Client: The target is a bacterial four helix bundle protein, or one domain of it: MDANEKHTEGFIPAHGGYRNLITFQKAEIIYDGTVFFCNRYFSRYDRTKEQMIQAARSGKQNIAEASMASATSKETEIKLTNVARASLEELLIDYEDFLRTNKLTRWDRNHRLSLRFDELNKTPNATYDTFKKAIEHEDAEISANVLRSLSKVNIYLLGQQIISLEKAFIKEGGLRERMMHARLQYRNKK

The starting design is a 66-residue minibinder: NEEKLKLKLNYIAWFIRKIIKLLKSLIKIINDDDDDDDEIQNLIRQIKIYLRALIMTIKEYEKKAN

Here is the predicted structure of the unmutated complex.
């Protein structure tokens, strides 16, 4: 085997490991649900529709890109995970704005259906079908609140992921930085 | 601790550099005859997301500095 890197013929395949991430799976459900929601509640020409769909897409795509970067740069992985979280925060605000401007109620954690959504969010190997009845519900209040709940949970999970990645990066970076400072101090004493 | 604060400052700088690059690209499209509305909307969307990431990171920095 050549000591230099081996370049795979043609295309370097996408890192399939991100499809196993809970945060990616939820982002996929959120994206599909946002497309359905926007098609039902916004006209084709509404700029909000395009903005919401693209925020959901950006959340999903940046999780995948962060995972693909993990093999080469942990700093890039952290930065892209932060972008994914910010994208979903934009989407969360859009659902909250929808509820408020349509005079619908944003449910707190103690609401009966919020408790049910919390249970659904803990479902192992969840898919769109897990949330389909709520996402595609005729009542816009239910539909917006379940998508808000999914978004909020995924933002939290991404935050925990960032904390874990930061701890690992700081441990590696701290060792390199101490070595650099020791070298500079030695040279300056000459 | 100080290592986490330094890391947050590195993210802040990185997000600022990305925003500056995106703003320069937007200005270039506006100044050129290539008025692709889809590309302009795409750049504006990216700028908004990076601004959000920047604001969230600044808030985290402020909490850690306390």
């Amino acid at each position: 085997m050549d000591a230099n890197e081996k370049h795979t013929e043609g295309f370097i395949p996408a890192h399939g490991g991100y499809r196993n991430l809970i945060t990616f799976q939820k982002a996929e459900i959120i994206y599909d649900g946002t497309v359905f929601f926007c098609n039902r509640y916004f006209s084709r020409y509404d700029r909000t529709k395009e903005q919401m769909i693209q925020a959901a897409r950006s959340g999903k795509q940046n999780i995948a890109e962060a995972s693909m970067a993990s093999a080469t740069s942990k700093e890039t992985e952290i930065k892209l995970t932060n972008v994914a979280r910010a994208s979903l925060e934009e989407l969360l605000i859009d659902y909250e704005d929808f509820l408020r401007t349509n005079k619908l109620t944003r449910w707190d954690r103690n609401h009966r259906l919020s408790l049910r959504f919390d249970e659904l969010n803990k479902t192992p190997n969840a898919t769109y079908d897990t949330f389909k009845k709520a996402i595609e519900h005729e009542d816009a209040e239910i539909s917006a609140n379940v998508l808000r709940s999914l978004s909020k949970v995924n933002i939290y999970l991404l935050g925990q992921q960032i904390i874990s990645l930061e701890k690992a990066f700081i441990k590696e970076g701290g060792l390199r930085e101490r070595m650099m400072h020791a070298r500079l101090q030695y040279r300056n004493k000459k | 601790n100080e290592e986490k604060l330094k890391l947050k400052l590195n993210y802040i700088a990185w997000f600022i550099r990305k925003i500056i690059k995106l703003l320069k690209s937007l200005i270039k499209i506006i100044n050129d005859d290539d008025d692709d509305d889809d590309e302009i909307q795409n750049l504006i969307r990216q700028i908004k997301i990076y601004l959000r990431a920047l604001i969230m990171t600044i808030k985290e920095y402020e909490k850690k500095a306390n």

How does it sit?

Consultant: All structures and outcomes here are computed predictions, so real binding may differ. On the binder's first helix, Glu3, Lys4, Leu7 and Lys8 cover the target's Glu166, Phe169 and Ile170, while Tyr11, Trp14 and Phe15 meet target Ile78, Lys79 and Asn82. The second helix runs along target Val83 to Glu90, with binder Arg52 and Glu60 forming salt bridges to target Glu90 and Arg85.

Client: Tell me plainly whether Trp14Asn with Arg45Tyr is predicted to help or harm binding.

Consultant: Harm, greatly. Binder Trp14 rests against target Lys79, and Arg45 against target Gln54, but the mutant has no reliable placement. Losing either the broad ring or the positive charge could be responsible. The start remains the running best.

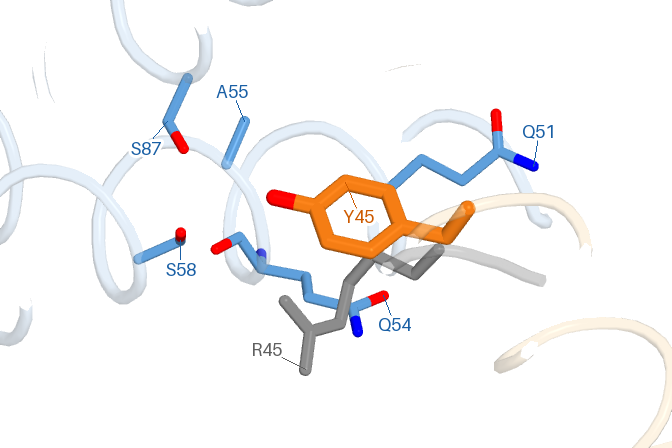
Arg45Tyr near target Gln51 and Gln54, with the old side chain gray, the new one orange and target residues blue. Each close-up shows one of several predicted models, with close polar atoms joined by dashes; the text counts only contacts that most of the models share.

Client: What's the expected effect of Glu3Trp with Lys6Arg?

Consultant: Neutral, so neither is kept. Binder position 3 touches target Ile170 with either side chain, and position 6 makes no lasting contact either way.

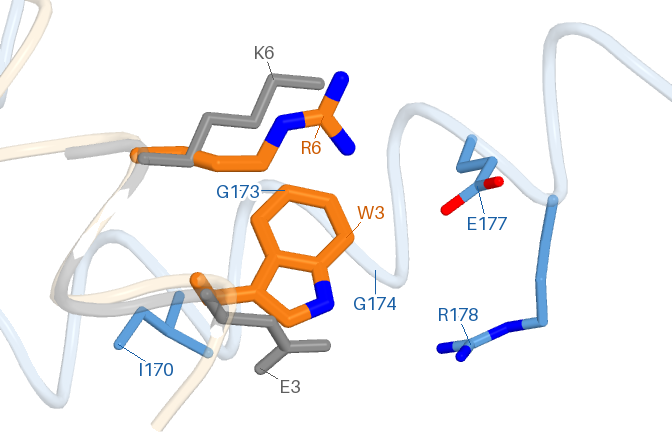
Glu3Trp and Lys6Arg, with target Ile170, Glu177 and Arg178.

Client: Is Met56Phe with Glu60Asp predicted to strengthen or weaken binding?

Consultant: To weaken it sharply, leaving no trustworthy pose. Binder Met56 lies over target Arg85 and Ala86, where a rigid ring may fit badly. The shorter aspartate may also miss Glu60's salt bridge.

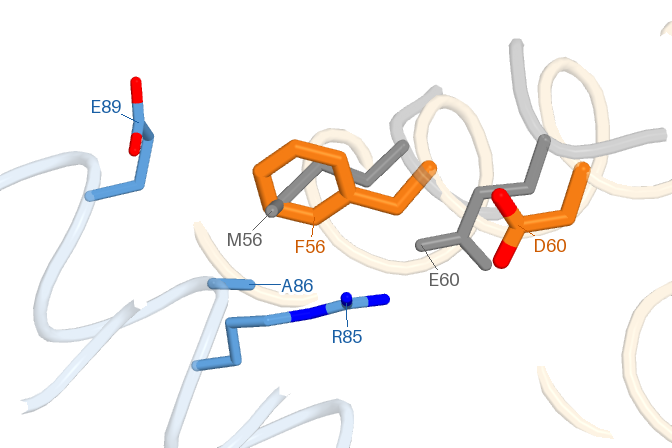
Met56Phe and Glu60Asp beside target Arg85, Ala86 and Glu89.

Client: How does Arg45His with Ala53Lys look?

Consultant: Very poor; predicted binding deteriorates and the placement becomes uncertain. Histidine lacks the reach of Arg45, which meets target Gln54. Binder Ala53 just grazes target Asn82 and Ala86, and lysine might crowd them.

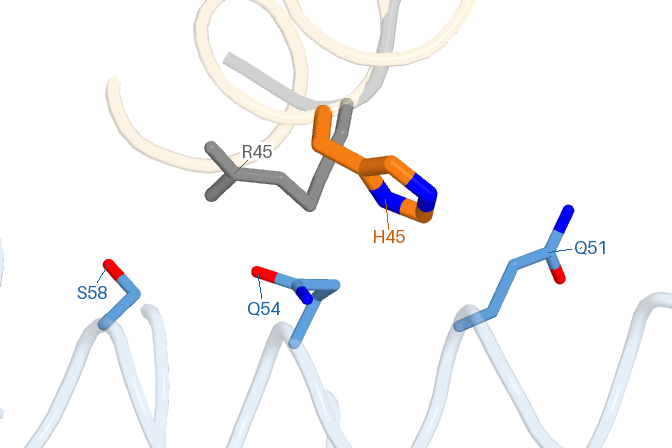
Arg45His, overlaid on the earlier pose, near target Gln51, Gln54 and Ser58.

Client: Should we expect Lys8Phe with Ala53Ile to help or harm?

Consultant: Harm, severely, with no convincing arrangement left. Phenylalanine cannot replace Lys8's salt bridge to target Glu166, and binder position 53 again grows beside the target helix. Either could matter.

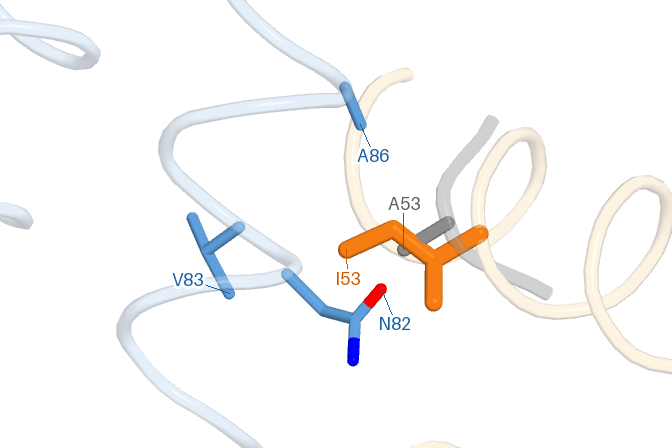
Ala53Ile beside target Asn82, Val83 and Ala86.

Client: What's the predicted effect of Asn10Ser with Lys48Arg?

Consultant: Positive, and this becomes the running best. Binder Ser10 hydrogen bonds to target Glu75, where asparagine has no stable partner. Arg48 turns lysine's glancing contact with target Glu90 into a salt bridge. Both suit acidic partners, but their contributions can't be separated.

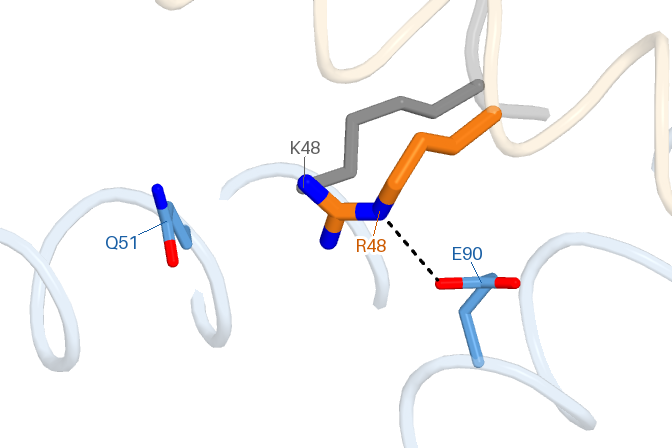
Lys48Arg near target Gln51 and Glu90.

Client: Does Gln41Asn with Asn42Ser strengthen or weaken modelled binding?

Consultant: It strengthens it, and both carry forward. Binder Gln41 only brushes target Arg47, whereas Asn41 settles against it and hydrogen bonds to target Gln51. Ser42, at a previously unengaged position, hydrogen bonds to target Gln54. Shorter polar side chains may let the helix nestle against this polar patch. Binder Arg45 also gains a salt bridge to target Glu90.

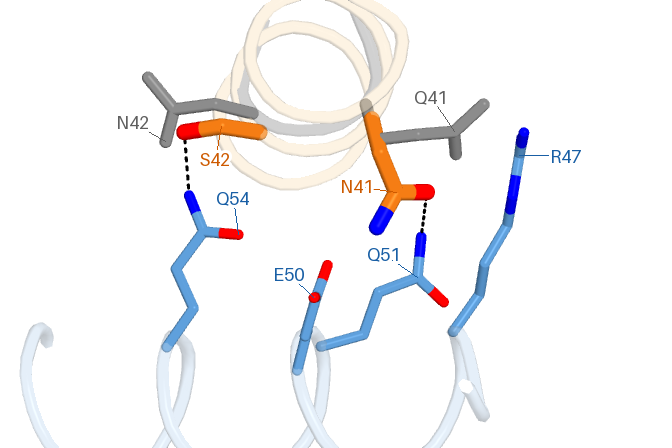
Gln41Asn and Asn42Ser, with target Arg47, Gln51 and Gln54.

Client: How does Lys4Met with Tyr11Ile look?

Consultant: Promising: predicted binding improves, and both join the running best. Binder Met4 keeps lysine's contact with target Ile170 and adds target Glu166. Ile11 retains target Lys79 but gives up tyrosine's contact with target Ile78 and hydrogen bond to Glu166. Methionine's greasier chain or the removal of a bulky ring may outweigh those losses.

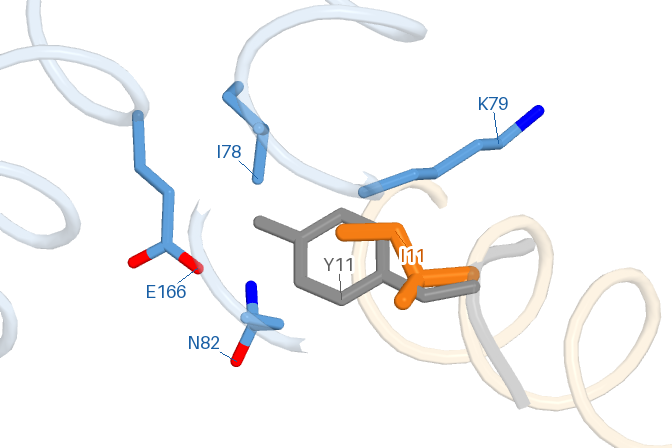
Tyr11Ile among target Ile78, Lys79, Asn82 and Glu166.

Client: Plainly, does Leu7Ser with Arg52Glu help or harm?

Consultant: It harms predicted binding badly, and no dependable pose remains. Serine offers little of Leu7's packing against target Glu75, Glu166 and Phe169. Replacing Arg52 puts a negative charge where target Glu89 and Glu90 would probably repel it.

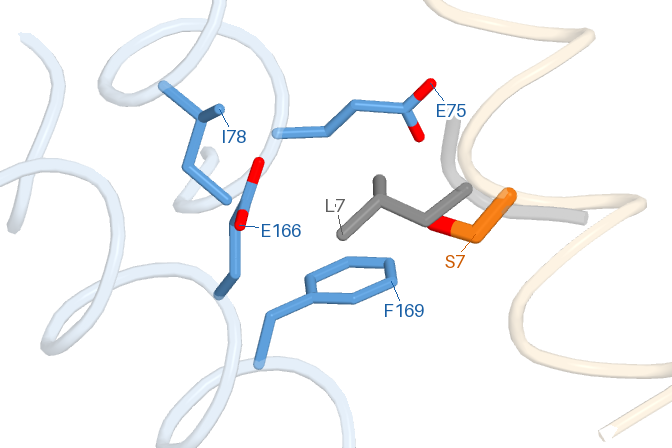
Leu7Ser, overlaid on the earlier pose, near target Glu75, Glu166 and Phe169.

Client: What's the computed effect of Phe15Tyr with Ser42Glu?

Consultant: Negative. Like phenylalanine, Tyr15 touches target Val83, and it adds hydrogen bonds to target Asn82 and the backbone of Lys79. But Glu42 loses serine's bonds to target Gln54, and binder Asn41 leaves target Gln51, which may cost more than tyrosine gains.

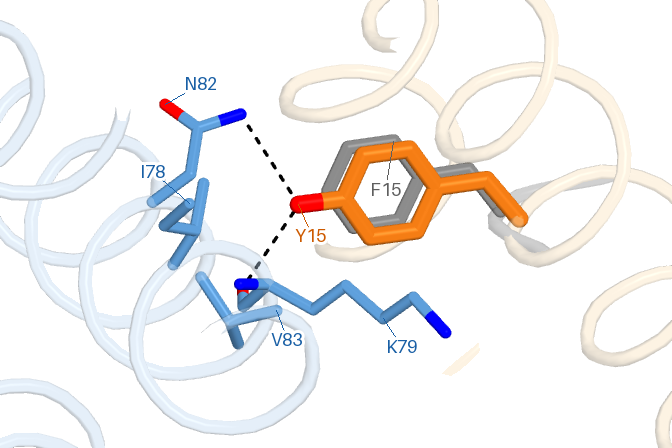
Phe15Tyr beside target Lys79, Asn82 and Val83.

Client: Is Leu7Trp with Tyr50Trp predicted to strengthen or weaken binding?

Consultant: To weaken it greatly. Binder position 50 still meets target Val83, and Trp7 reaches target Ile78 and Phe169. However, binder Glu3 loses target Ile170, while Met4 and Lys8 lose target Glu166, suggesting that added bulk displaces the first helix.

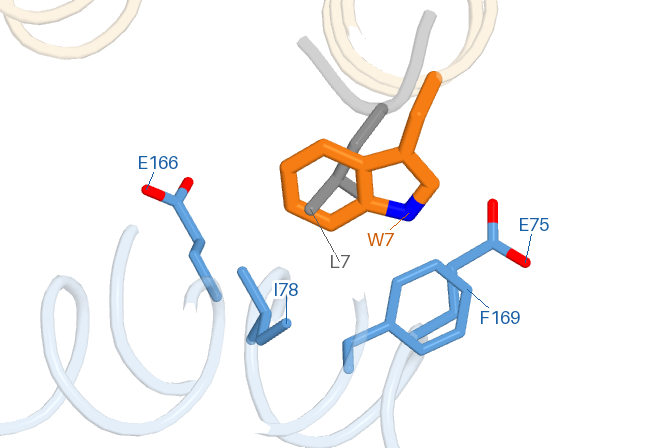
Leu7Trp among target Glu75, Ile78, Glu166 and Phe169.

Client: How does Leu7Phe with Ser10Leu look?

Consultant: Poor; expected binding declines. Phe7 picks up target Ile78 and Ile170, but Leu10 cannot make serine's hydrogen bond to target Glu75, and binder Asn41 loses its partners. More hydrophobic contact locally doesn't guarantee a better interface.

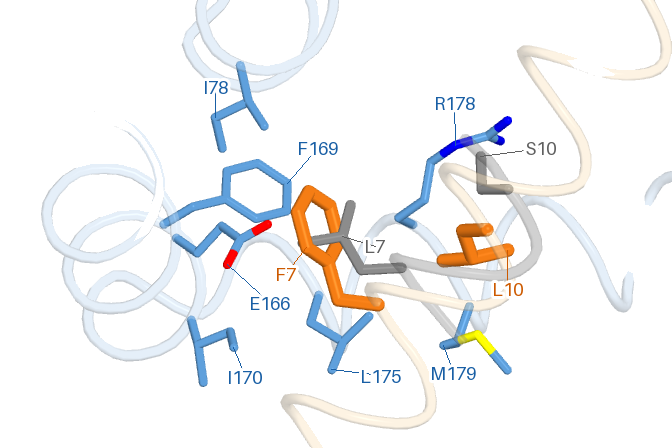
Leu7Phe and Ser10Leu, with target Ile78, Phe169 and Ile170.

Client: Does Ile11Ser with Asn41Ser help or harm predicted binding?

Consultant: Neither, really, so the running best stands. Ser11 keeps little of isoleucine's contact with target Lys79, while Ser41 still hydrogen bonds to target Gln51. Binder position 11 seems tolerant, and either small polar residue appears to serve at 41.

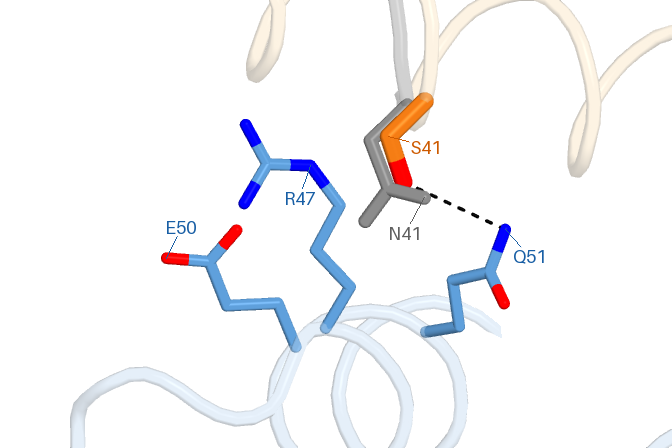
Asn41Ser near target Arg47, Glu50 and Gln51.

Client: What's the modelled effect of Ser10Thr with Arg48Ala?

Consultant: Neutral, and neither is adopted. Ser10's hydrogen bond to target Glu75 and Arg48's salt bridge to target Glu90 both fade to faint contacts, so neither looks essential. A new hydrogen bond from binder Asn41 to target Glu50 may compensate.

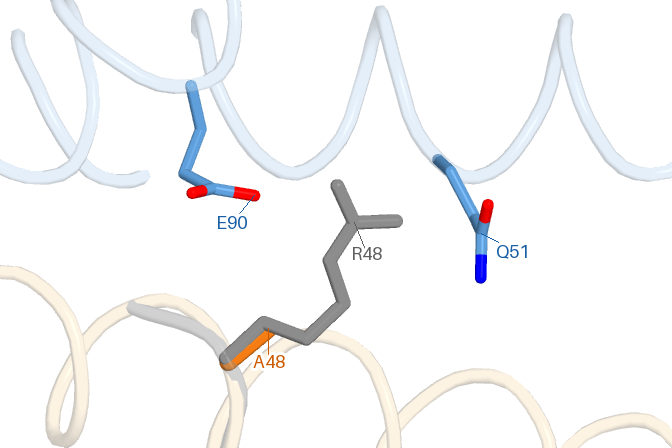
Arg48Ala near target Gln51 and Glu90.

Client: Would Ser10Asn with Ile11Leu strengthen or weaken binding?

Consultant: Neither; predicted binding stays about the same, and the running best is unchanged. Asn10 loses the hydrogen bond to target Glu75, while Leu11 keeps target Lys79 and adds Ile78. Both binder positions again seem accommodating.

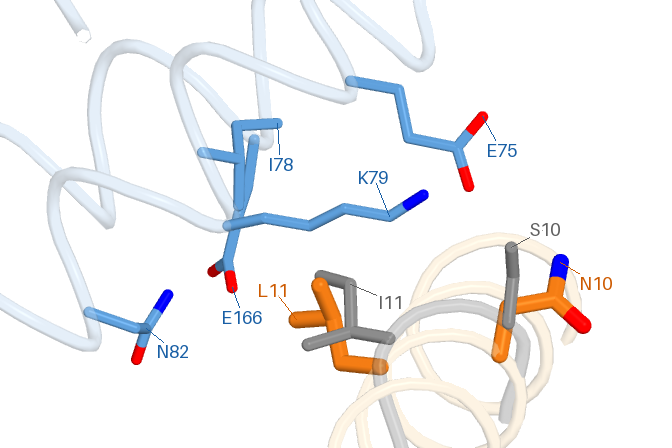
Ser10Asn and Ile11Leu, with target Glu75, Ile78 and Lys79.

Client: How does Leu7Val with Asp38Asn look?

Consultant: Poor; computed binding drops. Asn38 removes a negative charge close to target Glu50, which ought to be favorable. Val7 trades target Glu75 for Ile170, and its shorter chain may fill the site less well, though the contacts don't clearly explain the decline.

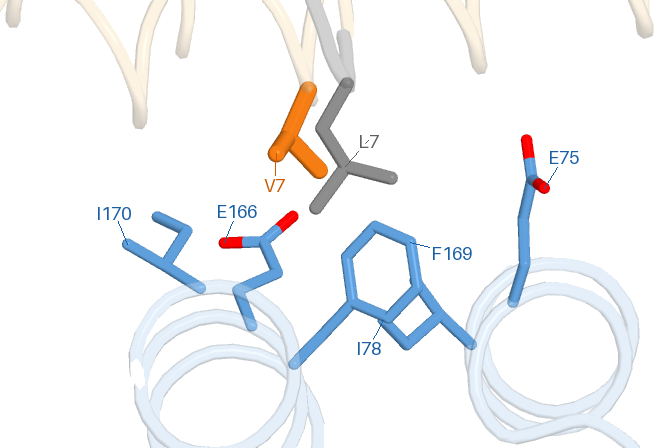
Leu7Val among target Glu75, Glu166, Phe169 and Ile170.

Client: Is Arg48Leu with Arg52Lys expected to help or harm?

Consultant: Harm, by a lot. Leu48 loses the salt bridge to target Glu90, Lys52 keeps arginine's partners, and binder Asn41 comes away from target Arg47 and Gln51. Since alanine is tolerated at binder position 48, suspicion leans toward Arg52Lys, although its own contacts don't show why.

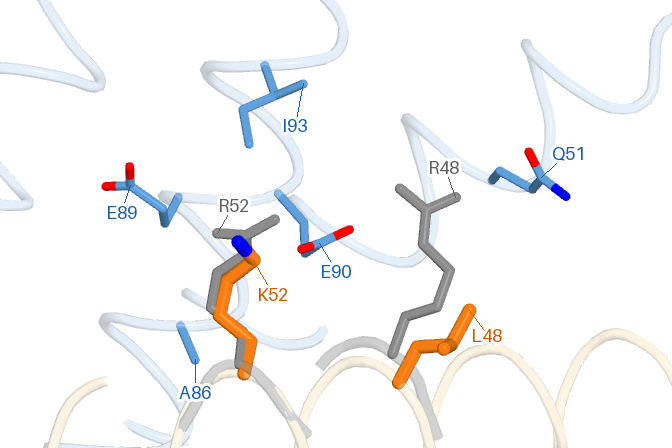
Arg48Leu and Arg52Lys beside target Ala86, Glu89 and Glu90.

Client: What's the predicted effect of Leu7Ile with Arg45Lys?

Consultant: Strongly negative. Ile7 keeps target Phe169 and gains Ile170 but loses Glu75 and Glu166. Lys45 retains a salt bridge to target Asp94 and adds one to Glu90, yet lacks arginine's hydrogen bond to the target's Gln51 backbone and its contact with Gln54. Shape and hydrogen bonding may matter beyond charge or greasiness.

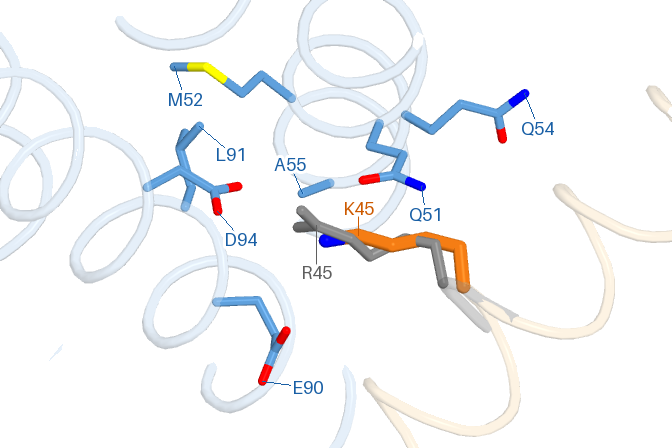
Arg45Lys among target Gln51, Gln54, Glu90 and Asp94.

Client: Which design comes out best overall?

Consultant: The one carrying Lys4Met, Asn10Ser, Tyr11Ile, Gln41Asn, Asn42Ser and Lys48Arg. It is predicted to bind far better than the start, with a confidently modelled interface.

Its sequence is: NEEMLKLKLSIIAWFIRKIIKLLKSLIKIINDDDDDDDEINSLIRQIRIYLRALIMTIKEYEKKAN

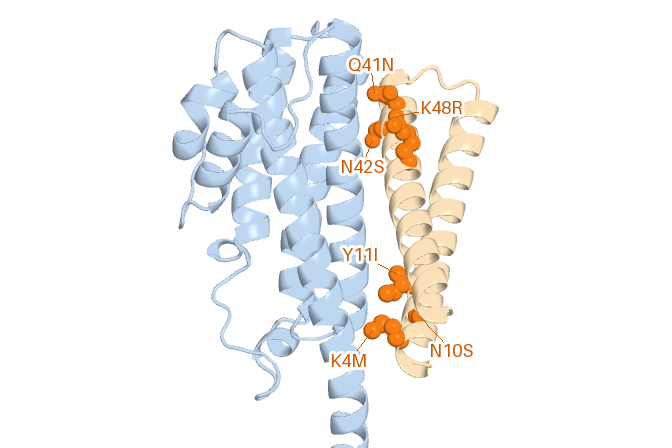
The final complex, with the target pale blue, the binder pale orange and side chains that differ from the start as orange spheres.

Client: So what does this target want from a binder?

Consultant: The substitutions come in pairs, so single-position preferences are inferences. On the binder's first helix, the predictions favor leucine at 7 against target Phe169, Met4 against target Ile170, Lys8 paired with target Glu166, and aromatic rings at 14 and 15 over target Lys79 to Val83. Binder positions 3, 6, 10 and 11 allow some variety.

On the second helix, they favor short polar residues at 41 and 42 for target Gln51 and Gln54, and arginines at 45 and 52 for the target's acidic Glu89, Glu90 and Asp94. Binder Arg48 seems more dispensable. They also favor keeping Ala53 small, with flexible Met56 and acidic Glu60 against target Arg85.

They argue against resizing or reshaping binder Leu7, adding bulk at 53, putting glutamate at 42 or 52, and assuming that lysine can stand in for arginine at 45 or 52.